# Nanobody design against a bacterial Knr4/Smi1-like protein

A phenylalanine in a loop near the N-terminus marks one side of the site on the target, a bacterial Knr4/Smi1-like domain-containing protein. The rest of the site is mostly loops, rich in aromatic and acidic residues. Nothing here comes from experiment: all structures and binding effects are computed predictions.

Target sequence: MDNFWGENFYNHPELTDEMLEVAEKKLGVKLPAEYVELLKQQNGGYTTNFVFPTDQENSWAEDHVPLNELFGIVTDEAVETAQNILDTEYMTEEWGLPERQVLLSGAGHWWITLDYRNGGEPTVRWLDVESDETFELASSFKAFMSRLVAESEFEQF

Starting nanobody: QWQLVESGGGLVQAGGSLRLSCTASGFTLGYYPNGWYRQTAGNEREWVAFIVNKKRKAYADSVKGRFTISRDNAKNTVYLQMNSLKPEDTAVYYCATSRGTMIHLADAVDYWGQGTPVTVSS

Predicted structure:
């Protein structure tokens, strides 16, 4: 399988059940099972470069948004990393992001998130605070993953 | 227009220090990952360091412990403090910024500065 994960650049430790419990308590949410299973393969990092096709033009491109990294769960403060969902609160205040998000991927002004605002299972959402742009990508993390396309196979102009 | 302008290069003796600066115009540098690369004649650009935020910096093995990257958001400027310089550090140094997060890979860089030459004499 699966050719999803690329480099664990920040050397994240393997995900344990204790780390997951800590993260869910801190974030006040239940994380999608499909996300947790992916992190058990590799606890975050760069991907092998994917896009999520969109029906609408956006601040990134006419017809897609990127997924070149997926954040993991790191509870050890000694591990210095930019790919940690536990930075959600800090980044939310820093960038003025909406409430009840979990940040999965992004770089400062743009983010792909789990959106918990509607209760139940979270949706997956695109946010760009520089362009004041947001929209739903998928109804669930499972649906989001099922629609990813390898960047090398996606035609771009 | 997005521009990156490097400064602070020059000639220095081995063991010496230099501080490179890179000032952005047309955009807010702190919204993006920033990095430094270097290039010698006939070779590919080599990643040196990047900064995502105050908590997250990374360095190539060849410069760890000698170089420090930092950013001053109020001045829209990223710095590379280079200490204990060696002749092998001689290169043209480039500031880099990306919309994405793979700033340690040259192919993922979206914007480059013009470069500032550094020569370390033995």
């Amino acid at each position: 399988m699966d050719n999803f994960w690329g480099e664990n650049f920040y050397n994240h430790p393997e995900l344990t059940d204790e780390m997951l419990e800590v993260a869910e308590k801190k974030l006040g949410v239940k994380l999608p099972a499909e996300y947790v299973e992916l992190l058990k393969q590799q606890n975050g990092g760069y991907t092998t470069n994917f896009v999520f096709p969109t029906d609408q033009e956006n601040s990134w491109a006419e017809d897609h948004v990127p997924l070149n990294e997926l954040f993991g769960i790191v509870t050890d403060e000694a591990v210095e990393t930019a790919q940690n969902i536990l930075d959600t609160e800090y980044m939310t205040e820093e960038w003025g992001l909406p409430e009840r998000q979990v940040l999965l991927s992004g770089a400062g002004h743009w983010w792909i998130t789990l959106d918990y605002r509607n209760g139940g299972e979270p949706t997956v959402r695109w946010l760009d605070v520089e362009s004041d742009e947001t929209f739903e990508l998928a109804s669930s993390f499972k649906a989001f993953m099922s629609r990813l396309v390898a960047e090398s196979e996606f035609e771009q102009f | 227009q997005w521009q990156l302008v490097e400064s602070g290069g020059g000639l220095v003796q081995a063991g010496g220090s230099l501080r490179l600066s890179c000032t952005a115009s047309g955009f807010t540098l702190g919204y993006y990952p920033n990095g430094w690369y270097r290039q010698t004649a006939g070779n590919e650009r080599e990643w040196v360091a990047f900064i995502v935020n105050k908590k997250r910096k990374a360095y190539a093995d060849s410069v760890k412990g000698r170089f420090t990257i930092s950013r001053d958001n109020a001045k829209n400027t990223v710095y590379l403090q280079m200490n204990s310089l060696k002749p092998e550090d001689t290169a043209v140094y480039y500031c880099a910024t990306s919309r994405g997060t793979m700033i340690h890979l040259a192919d993922a860089v979206d914007y480059w500065g013009q470069g500032t030459p550094v020569t370390v004499s033995s």

Numbering is sequential along each chain and follows no antibody scheme. At the start, binder W47, F50, A58 and H104 gather around that phenylalanine, target F9. CDR3 also reaches target Y46, W60, N68 and E69, while CDR1 meets target H109 and E130, and CDR2 meets target A82 and M91. Each design is made from, and compared with, the best one so far, called the template.

1. H104->N: a worse binder, by prediction. In the template this CDR3 histidine rests against target F9 and Y46. The variant cannot be placed reliably, so its contacts are unknown, but asparagine is plausibly a poor substitute for a ring beside aromatic residues. The starting design stays the template.

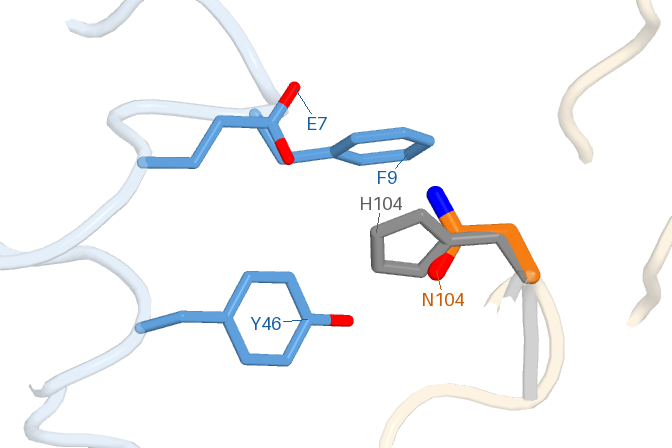
H104->N laid onto the earlier design's pose, with the old side chain in gray, the new one in orange and target E7, F9 and Y46 in blue. Here and below, any dashes link polar atoms that lie close in one sampled model; the description keeps to bonds found in a majority of the models.

2. Applied to the template, Y31->T/F50->W is predicted to disfavor binding. Binder Y31 in CDR1 lies against target W95, H109 and E130, and binder F50 in CDR2 against target F9. Tryptophan may be too bulky there, but no dependable structure emerges and neither edit is isolated. Both are dropped.

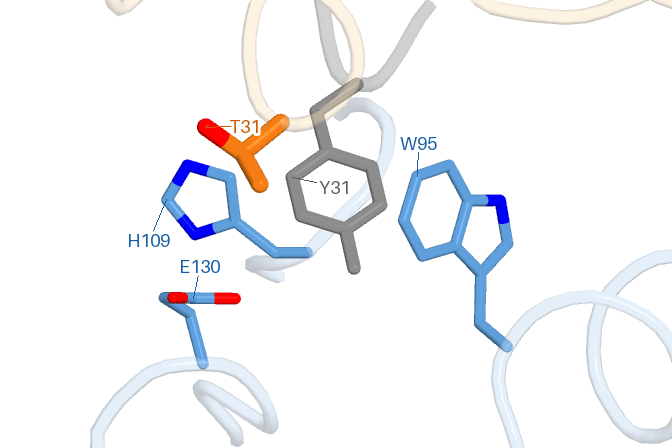
Y31->T with target W95, H109 and E130.

3. With G100->D/T101->S, modelled binding to the target rises. In CDR3, the glycine only grazes the target, whereas aspartate hydrogen-bonds to target N68, though close to the like charge of target E69. Serine gives up threonine's packing on target E69, G106 and A107, but keeps the hydrogen bond to E69 and the one from its own backbone to target Y46. The added polar contact may explain the gain, although the edits act together. This design becomes the template.

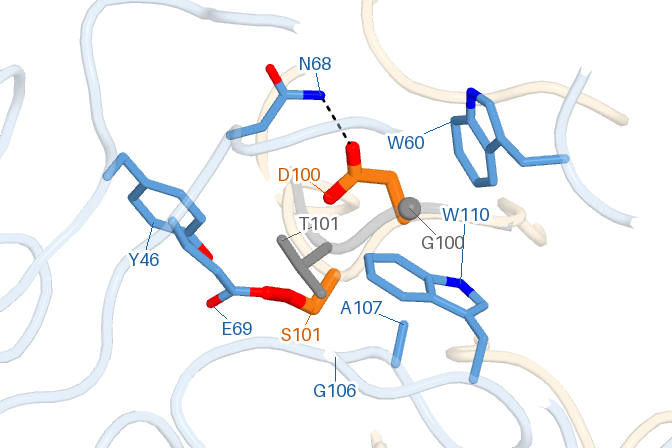
G100->D/T101->S with target Y46, W60, N68, E69 and A107.

4. The Y31->S/N53->D variant is predicted to bind more strongly than the template. Serine loses tyrosine's contact with target W95, but still touches target H109 and hydrogen-bonds to target E130. In CDR2, aspartate keeps asparagine's contact with target M91 and adds a hydrogen bond to W95. Binder V52 and R56 also gain contacts, with target A107 and W111 respectively, suggesting that the pair lets CDR2 settle closer. Both edits are carried forward.

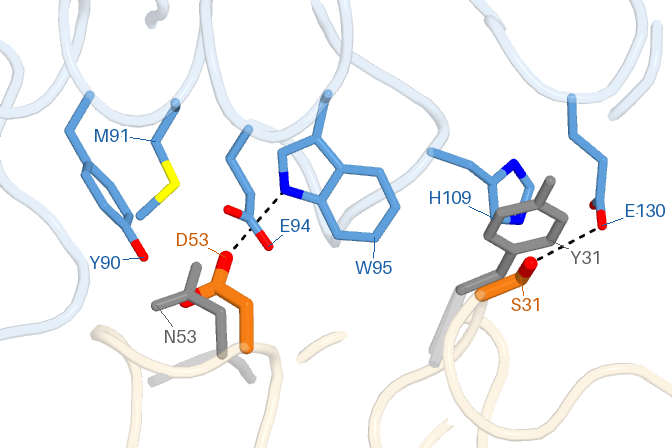
Y31->S/N53->D with target M91, W95, H109 and E130.

5. When F50->M/D53->K is introduced, the predicted complex is far weaker. The edits remove the ring that meets target F9 and the carboxylate that accepts a hydrogen bond from target W95, which lysine cannot do. Either loss could matter, but the variant's position is too uncertain to tell. The template is unchanged.

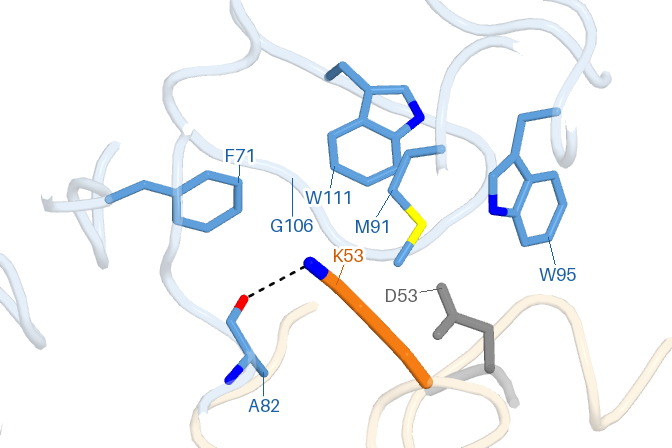
D53->K with target F71, M91, W95 and W111.

6. R56->S/R99->E: a worse binder in the model. Binder R56 in CDR2 spans target A82, M91 and W111 and hydrogen-bonds to the backbone of target G106, while serine reaches only A82. In CDR3, glutamate keeps arginine's packing on target W60 and its main-chain bond to target W110, but loses the hydrogen bond to the W60 backbone. Binder K55 also stops packing against target D87. The arginines' reach and donor groups are probably missed, and neither edit is kept.

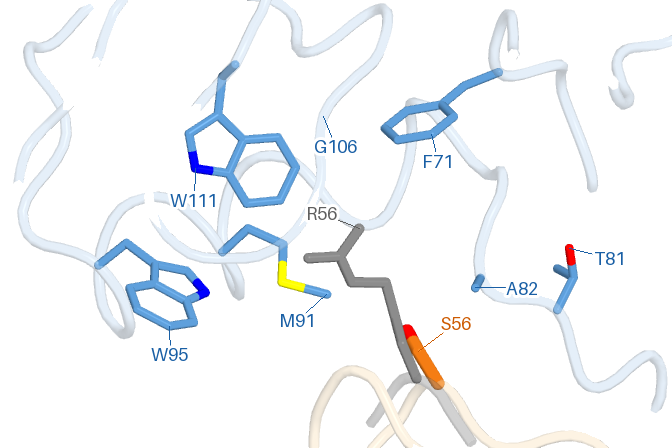
R56->S with target A82, M91, G106 and W111.

7. Applied to the template, K55->R is predicted to be about binding-neutral. This CDR2 lysine forms a salt bridge with target D87 and lies along target Y90. Arginine does both and also touches target M91, so either long, positive side chain appears to serve. The template keeps lysine.

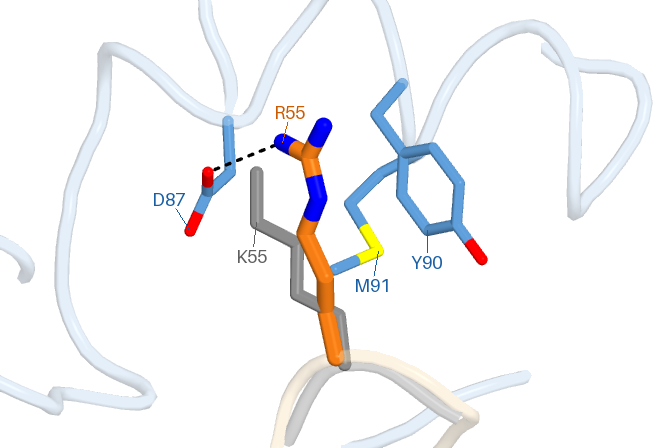
K55->R with target D87, Y90 and M91.

8. With R99->V, modelled binding drops. Valine still contacts target W60, and its backbone still bonds to target W110, but its side chain cannot replace arginine's hydrogen bond to the W60 backbone. Binder V52 also loses contact with target A107, and binder R56 loses its bond to target G106. As with glutamate, packing alone seems insufficient here. The edit is dropped.

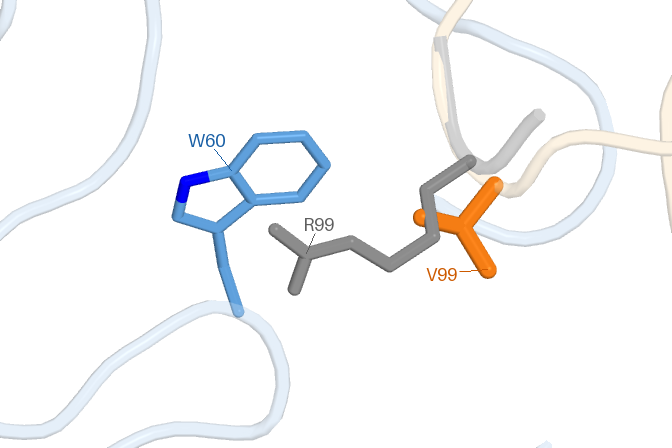
R99->V with target W60.

9. The R56->P/S101->F variant is predicted to bind far less strongly than the template. No trustworthy arrangement of the complex is found. Proline cannot reproduce arginine's bond to the target G106 backbone and may distort CDR2, while phenylalanine puts a bulky ring in place of the hydroxyl that bonds to target E69. Either could be responsible, and the template stands.

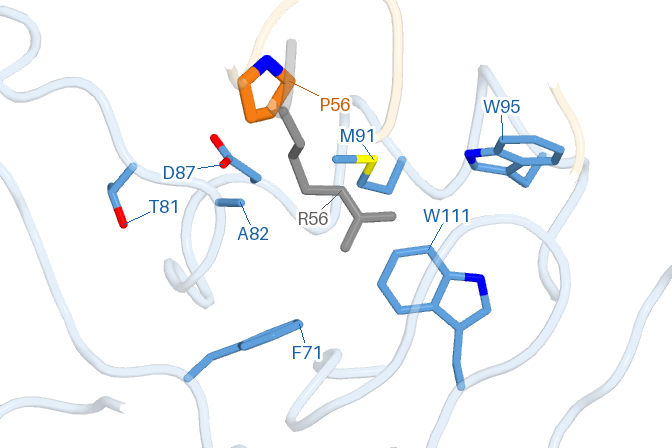
R56->P with target A82, D87, M91 and W111.

10. When Y32->Q is introduced, the predicted complex is tighter. In the template this CDR1 tyrosine only brushes target H109 and E130, and glutamine is similarly peripheral, near target A107 and H109. The benefit may be indirect: neighboring binder S31 gains a backbone-to-backbone hydrogen bond with H109, although binder V52 loses its contact with A107. This design becomes the template.

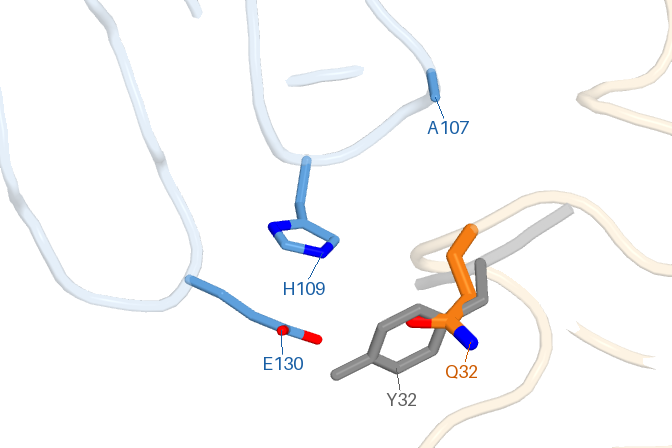
Y32->Q with target A107, H109 and E130.

11. F50->V/H104->R: a far worse binder, by prediction. Both original rings lie against target F9, and the histidine also meets target Y46. The variant has no reliable placement, but a short aliphatic residue and a long charged one plausibly break up this aromatic cluster. Neither edit is kept.

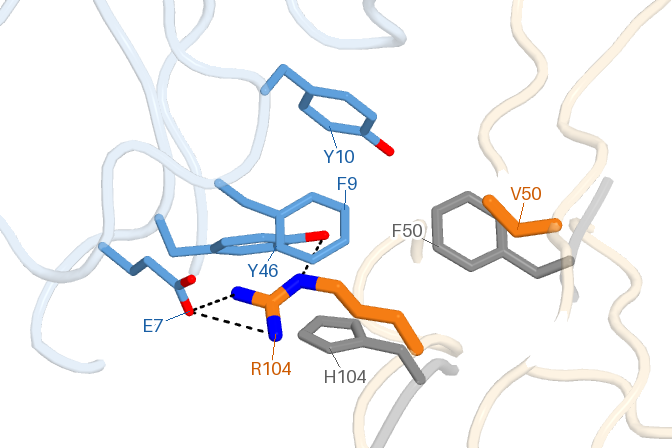
F50->V/H104->R with target E7, F9, Y10 and Y46.

12. Applied to the template, D100->G/S101->T is roughly binding-neutral in the model. Glycine gives up aspartate's contact with target W60 and its bond to target N68. Threonine keeps serine's hydrogen bonds and adds packing on target E69 and A107, while binder S31 loses its backbone pairing with target H109. This reverses design 3 without a clear cost, so that earlier gain may depend on the surrounding sequence. The template retains D100 and S101.

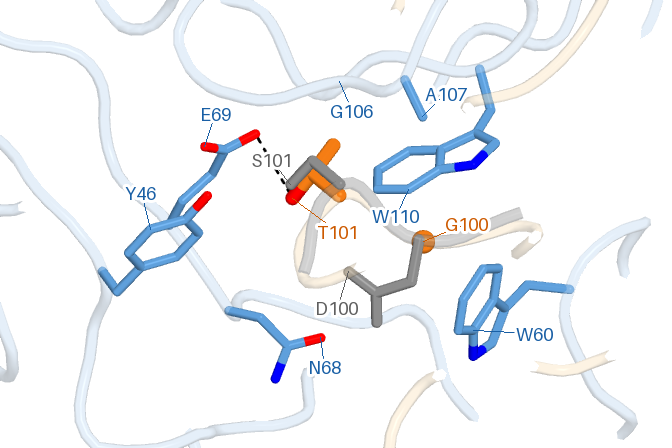
D100->G/S101->T with target Y46, W60, N68, E69 and A107.

13. With P33->I/M102->F, computed binding falls. Isoleucine in CDR1 touches target A107 as proline does. In CDR3, methionine lies against target Y46 and N68, but phenylalanine meets only Y46. Binder S31 loses its packing and backbone pairing with target H109, though its backbone forms another bond to that residue, and binder R56 loses its bond to target G106. The loops may sit less well without rigid proline or flexible methionine. Both edits are dropped.

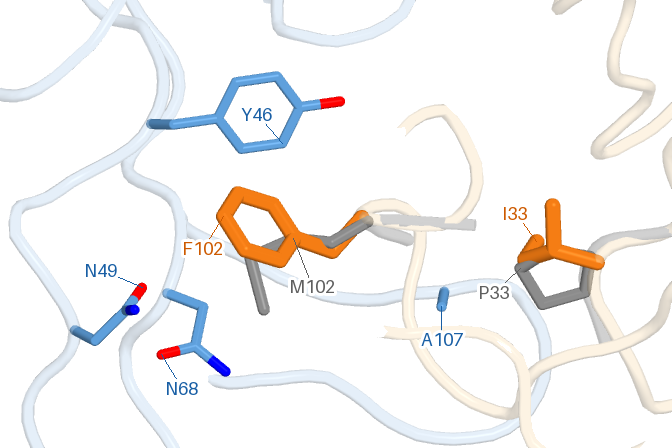
P33->I/M102->F with target Y46, N49, N68 and A107.

14. The F50->H variant is expected to bind less strongly than the template. Histidine trades the packing on target F9 for a hydrogen bond to target Y10, and the bond from binder R56 moves from the backbone of target G106 to that of target A82. This single edit suggests that a nonpolar ring against F9 is worth more than a polar contact nearby. The template keeps F50.

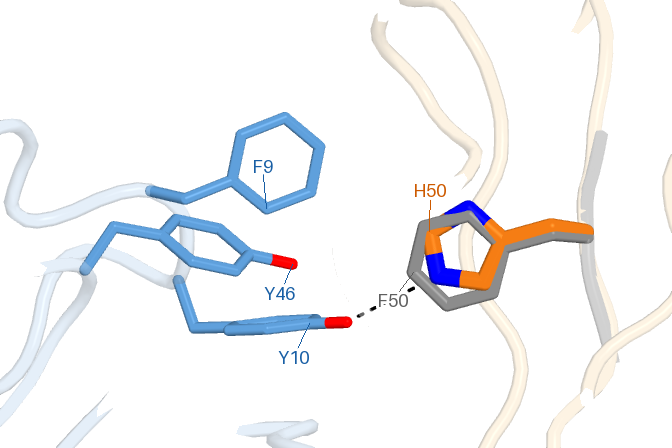
F50->H with target F9, Y10 and Y46.

15. When G30->V/S101->Y is introduced, the modelled complex is far weaker. Position 30 in CDR1 hardly reaches target W95 with either residue. Tyrosine lodges among target N68, E69, G106, A107 and W110, bonding to target S105 and the backbones of N68 and E69. It loses serine's bonds to target Y46 and the E69 side chain, and binder S31 exchanges its backbone pairing with target H109 for another bond to that residue. The extra contacts may come at the price of strain, though valine could also constrain CDR1. The template stands.

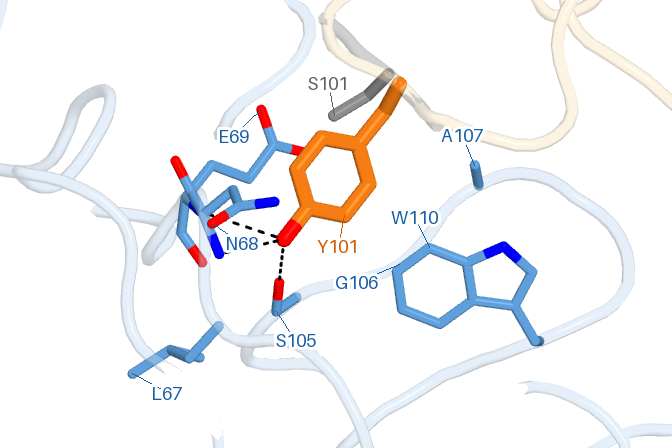
S101->Y with target N68, E69, S105, G106, A107 and W110.

16. S31->N/D53->I: a far worse binder, as computed. Asparagine preserves serine's bonds to target H109 and E130, and isoleucine extends aspartate's contact with target M91 to target Y90 and W95. The losses lie nearby in CDR2, where binder K55 gives up its salt bridge to target D87 and binder R56 its bond to target G106. A shift of that loop may outweigh the added packing. Neither edit is isolated, and neither is kept.

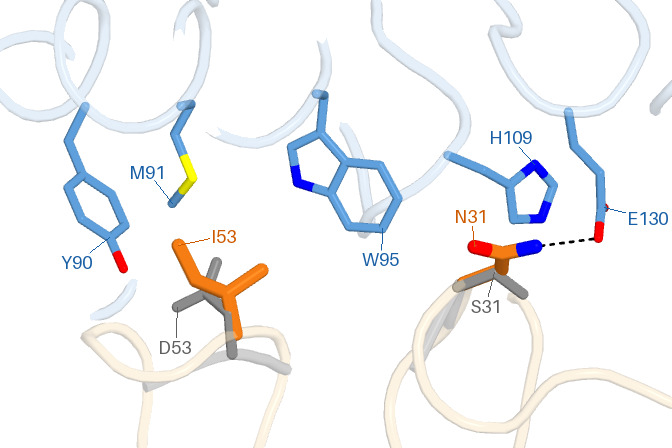
S31->N/D53->I with target Y90, M91, W95, H109 and E130.

17. Applied to the template, S101->V/H104->M is predicted to strongly disfavor binding. Valine keeps the main-chain bond to target Y46 and touches target E69, A107 and W110, but has no hydroxyl to offer the E69 carboxylate. Methionine meets target F9 and Y46 as histidine does, yet binder F50 comes away from F9, and binder D100 from target W60. The missing hydrogen bond and a loosened aromatic cluster may both contribute. The edits are dropped.

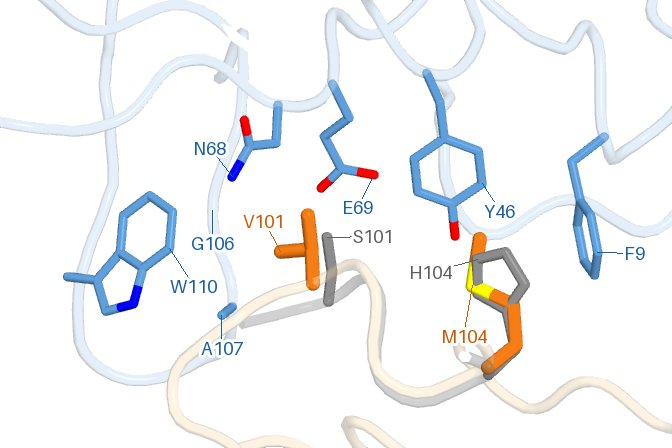
S101->V/H104->M with target F9, Y46, E69, A107 and W110.

The best design overall is design 10, which carries Y31->S/Y32->Q/N53->D/G100->D/T101->S. It is predicted to bind far better than the start, with moderate confidence in the modelled interface.

Final sequence: QWQLVESGGGLVQAGGSLRLSCTASGFTLGSQPNGWYRQTAGNEREWVAFIVDKKRKAYADSVKGRFTISRDNAKNTVYLQMNSLKPEDTAVYYCATSRDSMIHLADAVDYWGQGTPVTVSS

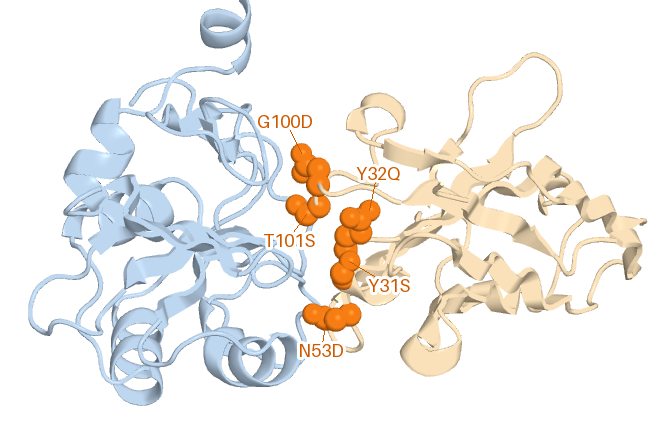
The whole final complex, with the target in pale blue, the binder in pale orange and the side chains that differ from the start as orange spheres.

Around target F9 and Y46, the predictions favor a cluster of rings. Binder W47, F50 and H104 surround F9 together with A58, while M102 and H104 lie against Y46. Single edits support keeping phenylalanine at 50 and histidine at 104.

Elsewhere in CDR3, they favor arginine at 99, which both lies against target W60 and bonds to its backbone, and a small hydroxyl residue at 101 facing target E69. Binder D100/S101 and G100/T101 fare about equally in the final background.

In CDR2, they favor lysine or arginine at 55 for target D87, and arginine at 56 to reach the target G106 backbone, although 56 is only ever edited in pairs. Binder S31 and D53 are favored together, beside target E130 and M91 respectively, and Q32 appears to help CDR1 pair with the backbone of target H109.

The predictions argue against stripping rings from around target F9, replacing binder R56 or R99, and placing bulky or nonpolar residues at binder position 101. They also disfavor extra packing that costs the existing hydrogen bonds or the salt bridge to target D87.